The target is the FecR N-terminal domain-containing protein from Nitrosospira briensis.

Target sequence: MAGVQREDIVWKTAVEWVIREHGSSNSADLKELIAWLNQDSSHRAAYEEASRIWLLAVFVPSSTPPSNE

Starting minibinder sequence: SSALLLRRRALRRQRRKNAADRRNLKINKKYYKRLLANGGASPRGRKLIRKVLQFIEYHMDYINEQIAEIDRELAEVEAALAA

Predicted starting complex, target first:
């Protein structure tokens, strides 16, 4: 139970870092991100996965003009 | 006053971009929900789709916070222009 709650927190944190990195604001602090990534290998894994998922979230081929659907 | 006009223009541009991104994320959310409902995805595919949907929710929450901040700043700029 505790491991599941921690994994969810790690995932949410990684997602927030990716969103800030690609967002309109310049709020991402690179030093803070690197420190967080170095705390645990699971943090780096989550950040890498969140970065890949960002691409899937912003690209939607079937939501395009009627000629594709 | 010209600085305030430029700031208002930049904020309006940022707001339009955020609103467009939010609209696109809403469309993408519907697409992935449909994929999940169709039942064709493997167990690993469904897990991935759920992570994408969760990402979209967090992203829309971030955008909503950004728009709220932009609206507060616009109110300040508009007040300064009216003075």
């Amino acid at each position: 139970m505790a491991g599941v709650q921690r994994e969810d927190i790690v995932w949410k944190t990684a997602v927030e870092w990716v969103i800030r990195e690609h967002g309109s604001s310049n709020s991402a602090d690179l030093k803070e991100l690197i420190a967080w990534l170095n705390q645990d290998s699971s943090h780096r894994a989550a950040y890498e996965e969140a970065s890949r998922i960002w691409l899937l979230a912003v690209f939607v081929p079937s939501s395009t003009p009627p000629s594709n659907e | 006053s010209s600085a305030l006009l430029l700031r208002r223009r930049a904020l309006r541009r940022q707001r339009r971009k955020n609103a467009a991104d939010r609209r696109n994320l809403k469309i993408n959310k519907k697409y992935y929900k449909r994929l999940l409902a169709n039942g064709g995805a493997s167990p690993r595919g469904r897990k991935l789709i759920r992570k994408v949907l969760q990402f979209i929710e967090y992203h829309m929450d971030y955008i909503n916070e950004q728009i709220a901040e932009i609206d507060r700043e616009l109110a300040e700029v508009e007040a300064a222009l009216a003075a």

Every structure and outcome here is a computed prediction, and none is a laboratory measurement.

## Candidate 1: Q14F

Gln14, in the binder's first helix, has no stable contact with the target. With Q14F installed, the candidate is predicted to be an equivalent binder, so the starting design remains the incumbent, the best design so far. Phe14 only grazes target Ser24, probably burying too little surface to matter.

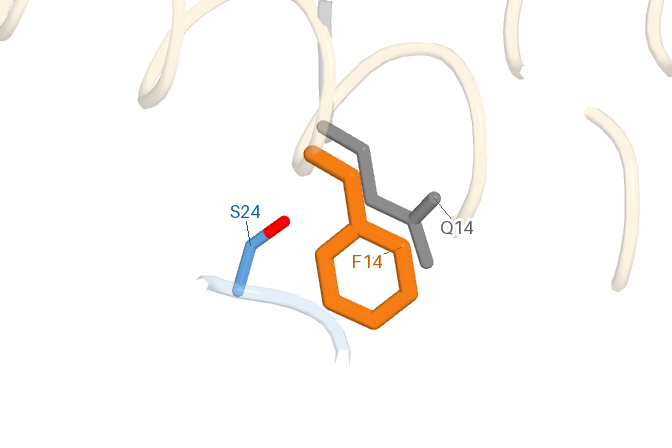
Q14F is shown near target Ser24, with the old side chain gray, the new one orange and target residues blue. Only one of the repeated predictions is pictured each time, with dashes for its possible hydrogen bonds; the description keeps to bonds found in a majority of the models.

## Candidate 2: L48E and K51F

In the binder's second helix, Leu48 rests on target Leu56, while Lys51 lies against target Trp11 and Ile53 and forms a salt bridge with Glu49. The computed verdict on L48E with K51F is worsened binding.

Glu48 keeps the Leu56 contact and pairs with target Arg52, and binder Asn28 gains a hydrogen bond to the backbone of target Val58. Phe51, however, merely brushes Ile53. Losing the lysine's interactions may outweigh the gains, though the two replacements are not tested separately.

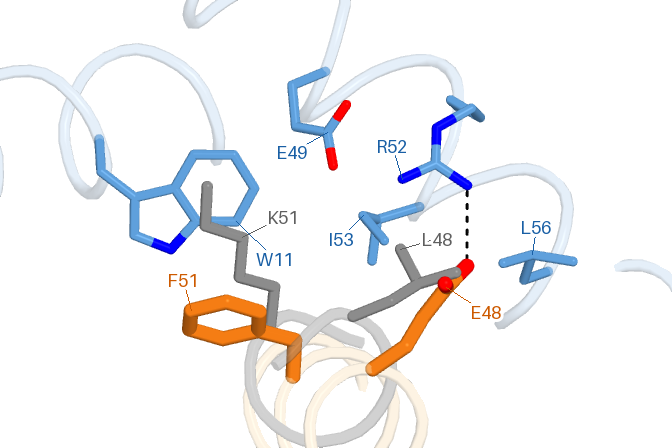
L48E and K51F are shown with target Trp11, Glu49, Arg52, Ile53 and Leu56.

## Candidate 3: Y62H

Binder Tyr62, farther along the second helix, sits against target Ile19 and Arg20. The prediction for Y62H is no appreciable effect on binding. His62 retains only Ile19, suggesting that a smaller ring suffices and the Arg20 contact is dispensable.

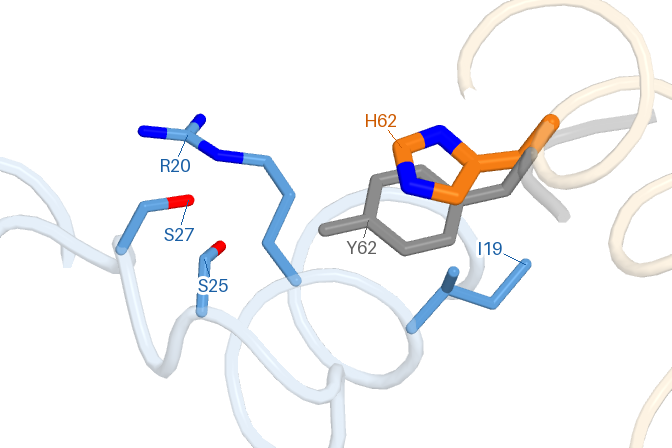
Y62H is shown with target Ile19, Arg20, Ser25 and Ser27.

## Candidate 4: N18L

Asn18, in the binder's first helix, lightly touches target Ser24. Once N18L is made, the binder is expected to grip about as tightly as the incumbent. Leu18 finds no lasting partner, so its hydrophobic side chain apparently has nothing to cover.

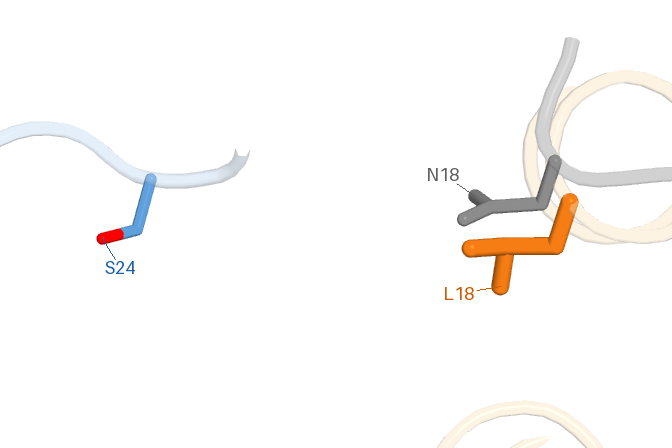
N18L is shown with target Ser24.

## Candidate 5: Y32F

Binder Tyr32, in the first helix, leans on target Leu56 and hydrogen-bonds to its backbone. After Y32F, the binder is predicted to bind far more loosely.

Phe32 lacks the hydroxyl needed for that bond, and its ring scarcely reaches Leu56. Since the hydroxyl is the only chemical difference, it probably both supplies a key interaction and holds the ring in place.

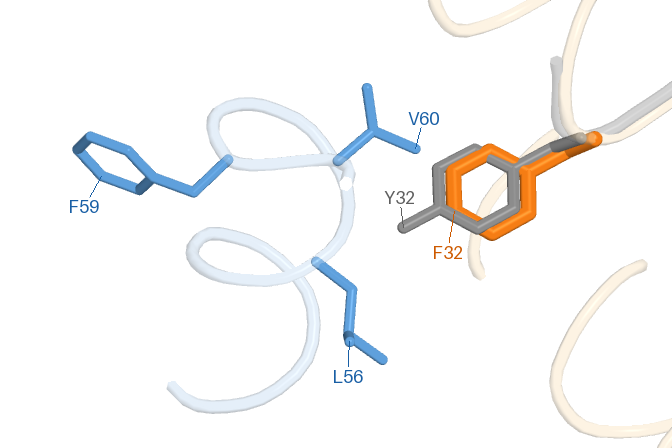
Y32F is shown with target Leu56, Phe59 and Val60.

## Candidate 6: Y62F

This replacement removes the hydroxyl from binder Tyr62, which contacts target Ile19 and Arg20. With Y62F installed, the candidate is modelled as an equivalent binder. Phe62 keeps both contacts. Unlike Tyr32, this tyrosine seems to contribute mainly through its ring.

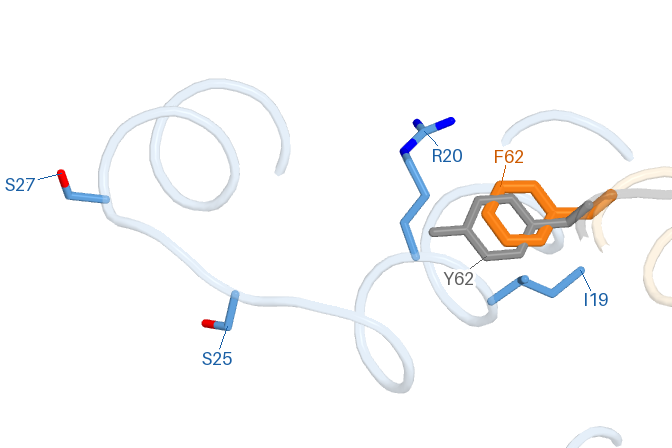
Y62F is shown with target Ile19, Arg20, Ser25 and Ser27.

## Candidate 7: Y31F and F55M

Binder Tyr31, in the first helix, meets Val60 in a target loop. Binder Phe55, in the second, nestles among target Val15, Val18, Ile19, Ala50, Ile53, Trp54 and Ala57. The computed verdict on Y31F with F55M is steady binding.

Phe31 still meets Val60, and Met55 keeps every partner except Val18. A flexible nonpolar chain can apparently stand in for the ring on this hydrophobic patch.

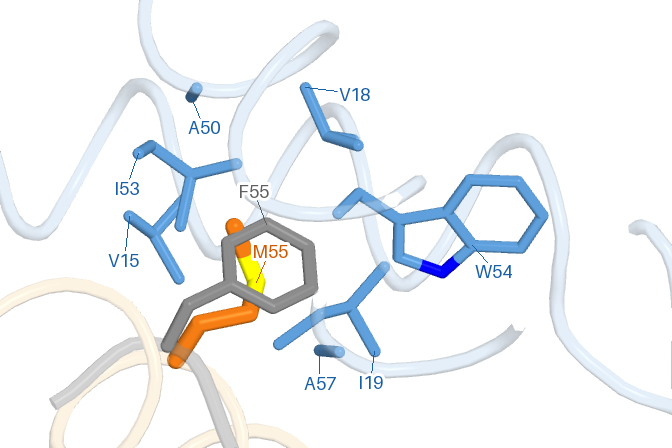
F55M is shown with target Val15, Val18, Ile19, Ala50, Ile53, Trp54 and Ala57.

## Candidate 8: L48M

Binder Leu48 contacts target Leu56. The prediction for L48M is essentially unchanged binding. Met48 reaches target Ile53 as well as Leu56, but the cost of ordering a more flexible side chain may offset the added contact.

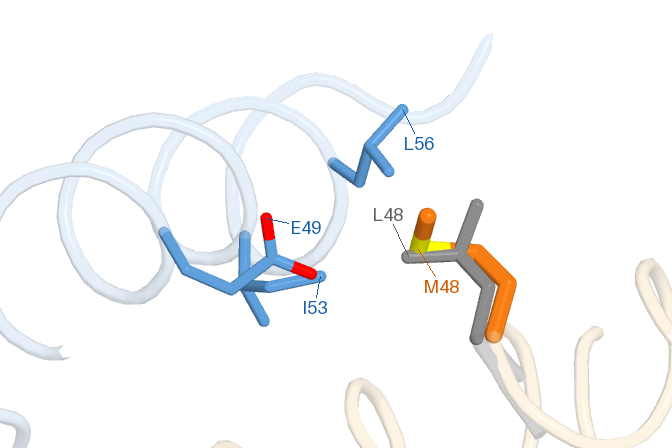
L48M is shown with target Glu49, Ile53 and Leu56.

## Candidate 9: V52A

Val52, in the binder's second helix, fits against target Ile53, Leu56 and Ala57. Once V52A is made, the binder is expected to grip more loosely than the incumbent.

Ala52 only skims Ile53. Removing two methyl groups likely leaves a gap, for which a new contact between binder Tyr31 and target Pro61 does not compensate.

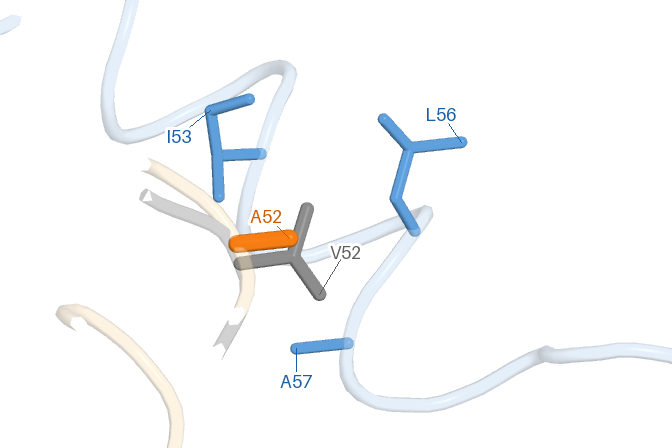
V52A is shown with target Ile53, Leu56 and Ala57.

## Candidate 10: V52R

The same valine, against target Ile53, Leu56 and Ala57, now becomes arginine. After V52R, the binder is predicted to bind much more loosely.

Binder Arg52 retains only Ile53. Binder Tyr31 also loses target Val60, and Tyr32 loses both its packing and its hydrogen bond with target Leu56. A long, charged chain probably cannot fit this nonpolar site and displaces the neighboring helix from the target.

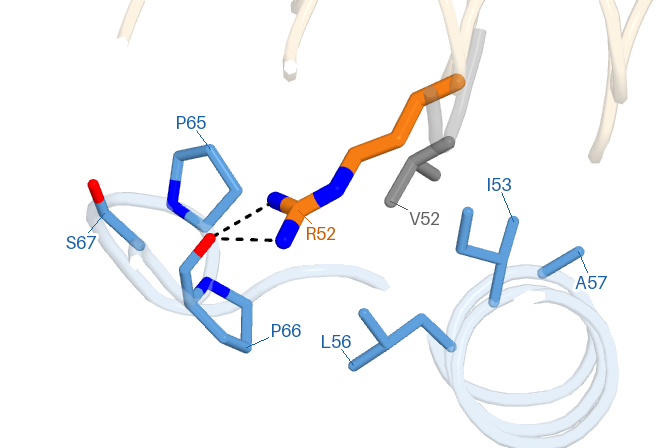
V52R is shown with target Ile53, Leu56, Ala57, Pro65, Pro66 and Ser67.

## Candidate 11: I27K and K51E

Binder Ile27, in the first helix, has no persistent target contact, whereas Lys51 engages target Trp11, Ile53 and Glu49. The computed verdict on I27K with K51E is worsened binding.

Lys27 remains unengaged, and Glu51 puts a negative charge beside Glu49. Binder Val52 loses target Ile53, although Asn28 gains a hydrogen bond to the backbone of target Val58. Repulsion and lost packing at position 51 are the likelier causes, consistent with candidate 2, but an effect of I27K cannot be excluded.

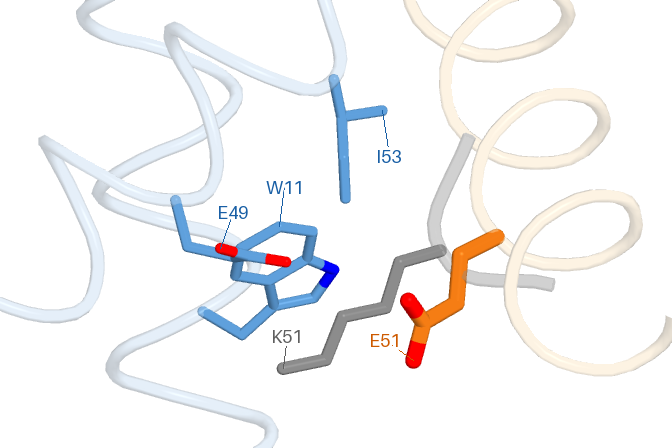
K51E is shown with target Trp11, Glu49 and Ile53.

## Candidate 12: V52I and F55L

Binder Val52 contacts target Ile53, Leu56 and Ala57, and Phe55, one turn away, covers the hydrophobic patch around target Val15 and Trp54. With V52I and F55L installed, the candidate is predicted to be a superior binder. It becomes the incumbent, and both replacements carry forward.

Ile52 keeps the valine's three partners with one more carbon, while Leu55 touches only target Val15, Ile53 and Trp54. The contacts alone do not explain the gain. Enlarging one side chain while shrinking its neighbor may improve the fit, but neither can be credited separately.

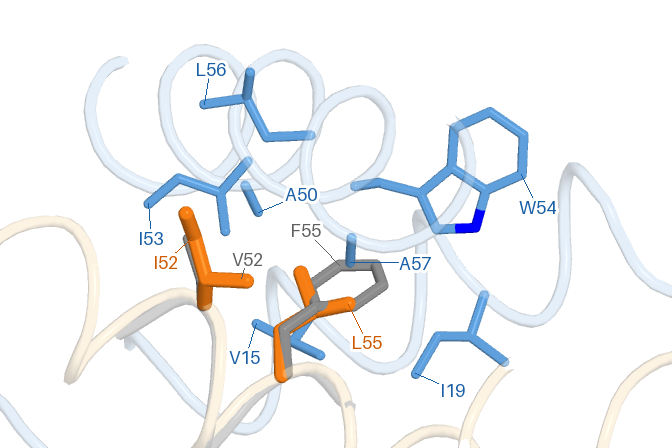
V52I and F55L are shown with target Val15, Ile19, Ala50, Ile53, Trp54, Leu56 and Ala57.

## Candidate 13: Q66D

Gln66, in the binder's second helix, just reaches target Ser25. The prediction for Q66D is binding comparable to the new incumbent's. Asp66 hydrogen-bonds to target Ser24, but such a peripheral bond may do little more than replace one with water.

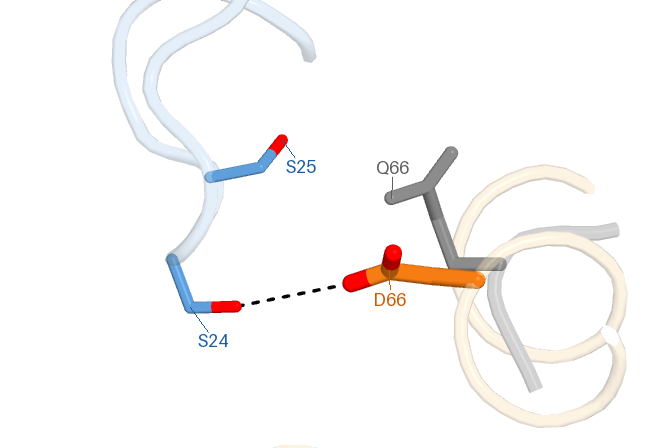
Q66D is shown with target Ser24 and Ser25.

## Candidate 14: N38S

Asn38, in the binder's first helix, brushes target Pro66 and Ser67. Once N38S is made, the binder is expected to hold about as tightly as the incumbent. Ser38 has no stable contact, suggesting that those glancing interactions contribute little.

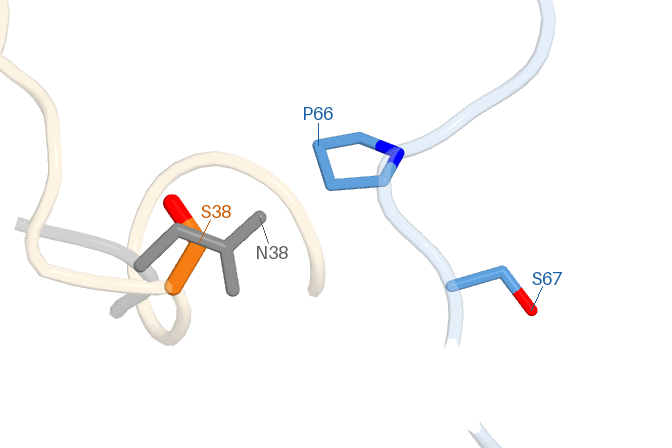
N38S is shown with target Pro66 and Ser67.

## Candidate 15: Y62Q and Q66E

In the incumbent, Tyr62 rests on target Ile19 and Arg20 and hydrogen-bonds to Ser27, while binder Gln66 grazes target Ser25. After Y62Q and Q66E, the binder is predicted to bind far more loosely.

Gln62 keeps only Ile19, and Glu66 skims target Ser24. Because histidine and phenylalanine are tolerated at 62 in the starting design, and aspartate at 66 in this one, losing the ring is the likelier cause. The paired change leaves that unproven.

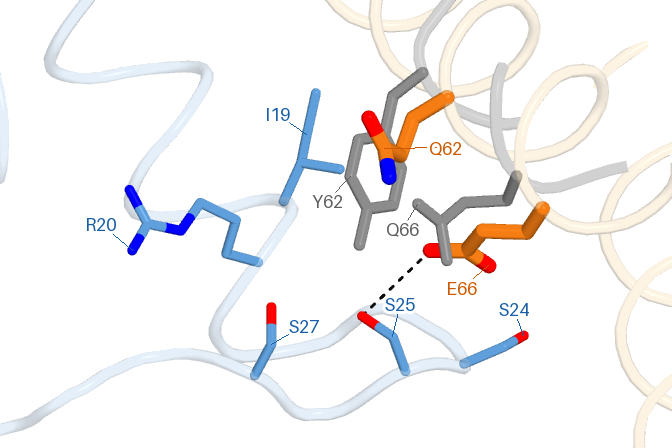
Y62Q and Q66E are shown with target Ile19, Arg20, Ser24, Ser25 and Ser27.

## Candidate 16: Y31F and I52Q

Binder Tyr31 now lies against target Val60 and Pro66, and Ile52 against target Ile53, Leu56 and Ala57. With Y31F and I52Q installed, the candidate is predicted to be a greatly inferior binder.

It cannot be placed reliably on the target, so its contacts are unknown. Since Y31F is tolerated in candidate 7, suspicion falls on Gln52, whose polar amide would be costly to bury against nonpolar residues.

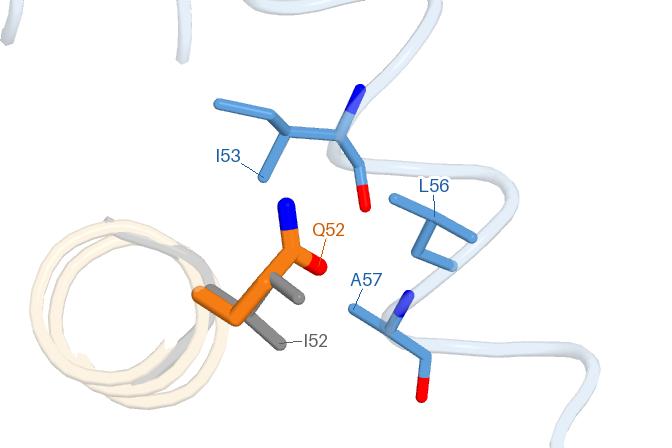
I52Q is shown with target Ile53, Leu56 and Ala57, with the candidate overlaid on the incumbent's pose.

## Candidate 17: Y31W

Binder Tyr31, against target Val60 and Pro66, receives a larger ring. The computed verdict on Y31W is steady binding, and the incumbent stays. Trp31 instead meets target Pro61 and Pro65 and hydrogen-bonds to the backbone of Ser63, apparently trading one set of loop contacts for another of similar value.

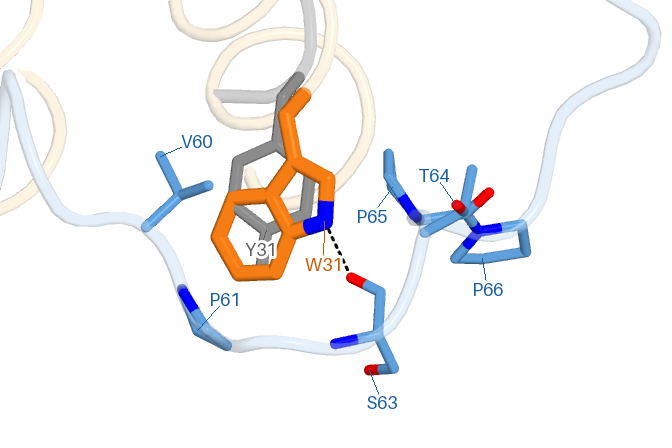
Y31W is shown with target Val60, Pro61, Ser63, Thr64, Pro65 and Pro66.

## Candidate 18: Y58W

Tyr58, in the binder's second helix, lies on target Lys12 and Val15. The prediction for Y58W is enhanced binding, and this candidate becomes the incumbent. Trp58 keeps both partners and adds target Trp11, so the broader indole ring probably buries more of the target helix.

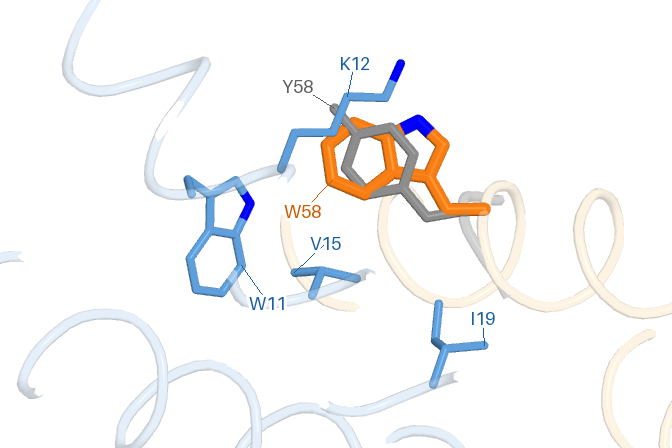
Y58W is shown with target Trp11, Lys12, Val15 and Ile19.

## What the target favors

The best design overall carries V52I, F55L and Y58W. It is predicted to bind better than the starting design, and its interface is modelled with confidence.

Final sequence: SSALLLRRRALRRQRRKNAADRRNLKINKKYYKRLLANGGASPRGRKLIRKILQLIEWHMDYINEQIAEIDRELAEVEAALAA

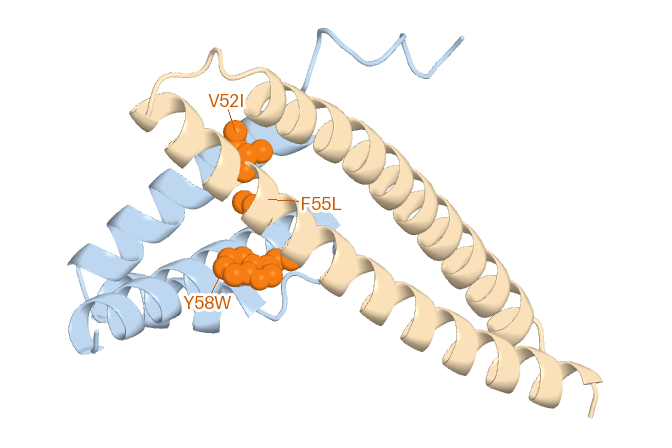
The final complex is shown with the target pale blue, the binder pale orange and the side chains that differ from the start as orange spheres.

The predictions favor a closely fitted hydrophobic center on the binder's second helix. Position 52 suits a branched nonpolar side chain against target Ile53, Leu56 and Ala57, and does best as isoleucine paired with Leu55. Leucine or methionine serves at 48. Tryptophan is favored at 58, over target Trp11, Lys12 and Val15, and position 62 appears to need a ring against target Ile19.

Around this center, the predictions favor binder Tyr32, with its hydroxyl bonded to the backbone of target Leu56, and probably Lys51, which still lies on target Trp11 and Ile53 in the final model, though without its salt bridge. Binder position 31 accepts different aromatic rings. Binder Asn28, Gln54, Ile56 and His59 also make contacts, but their preferences are untested.

The changes to avoid, by these predictions, are removing the Tyr32 hydroxyl and putting a tiny or charged residue at 52. Paired replacements also argue against glutamine at 52 or 62, and against glutamate or phenylalanine at 51. The replacements tried alone at peripheral positions 14, 18, 38 and 66 offer no predicted gain.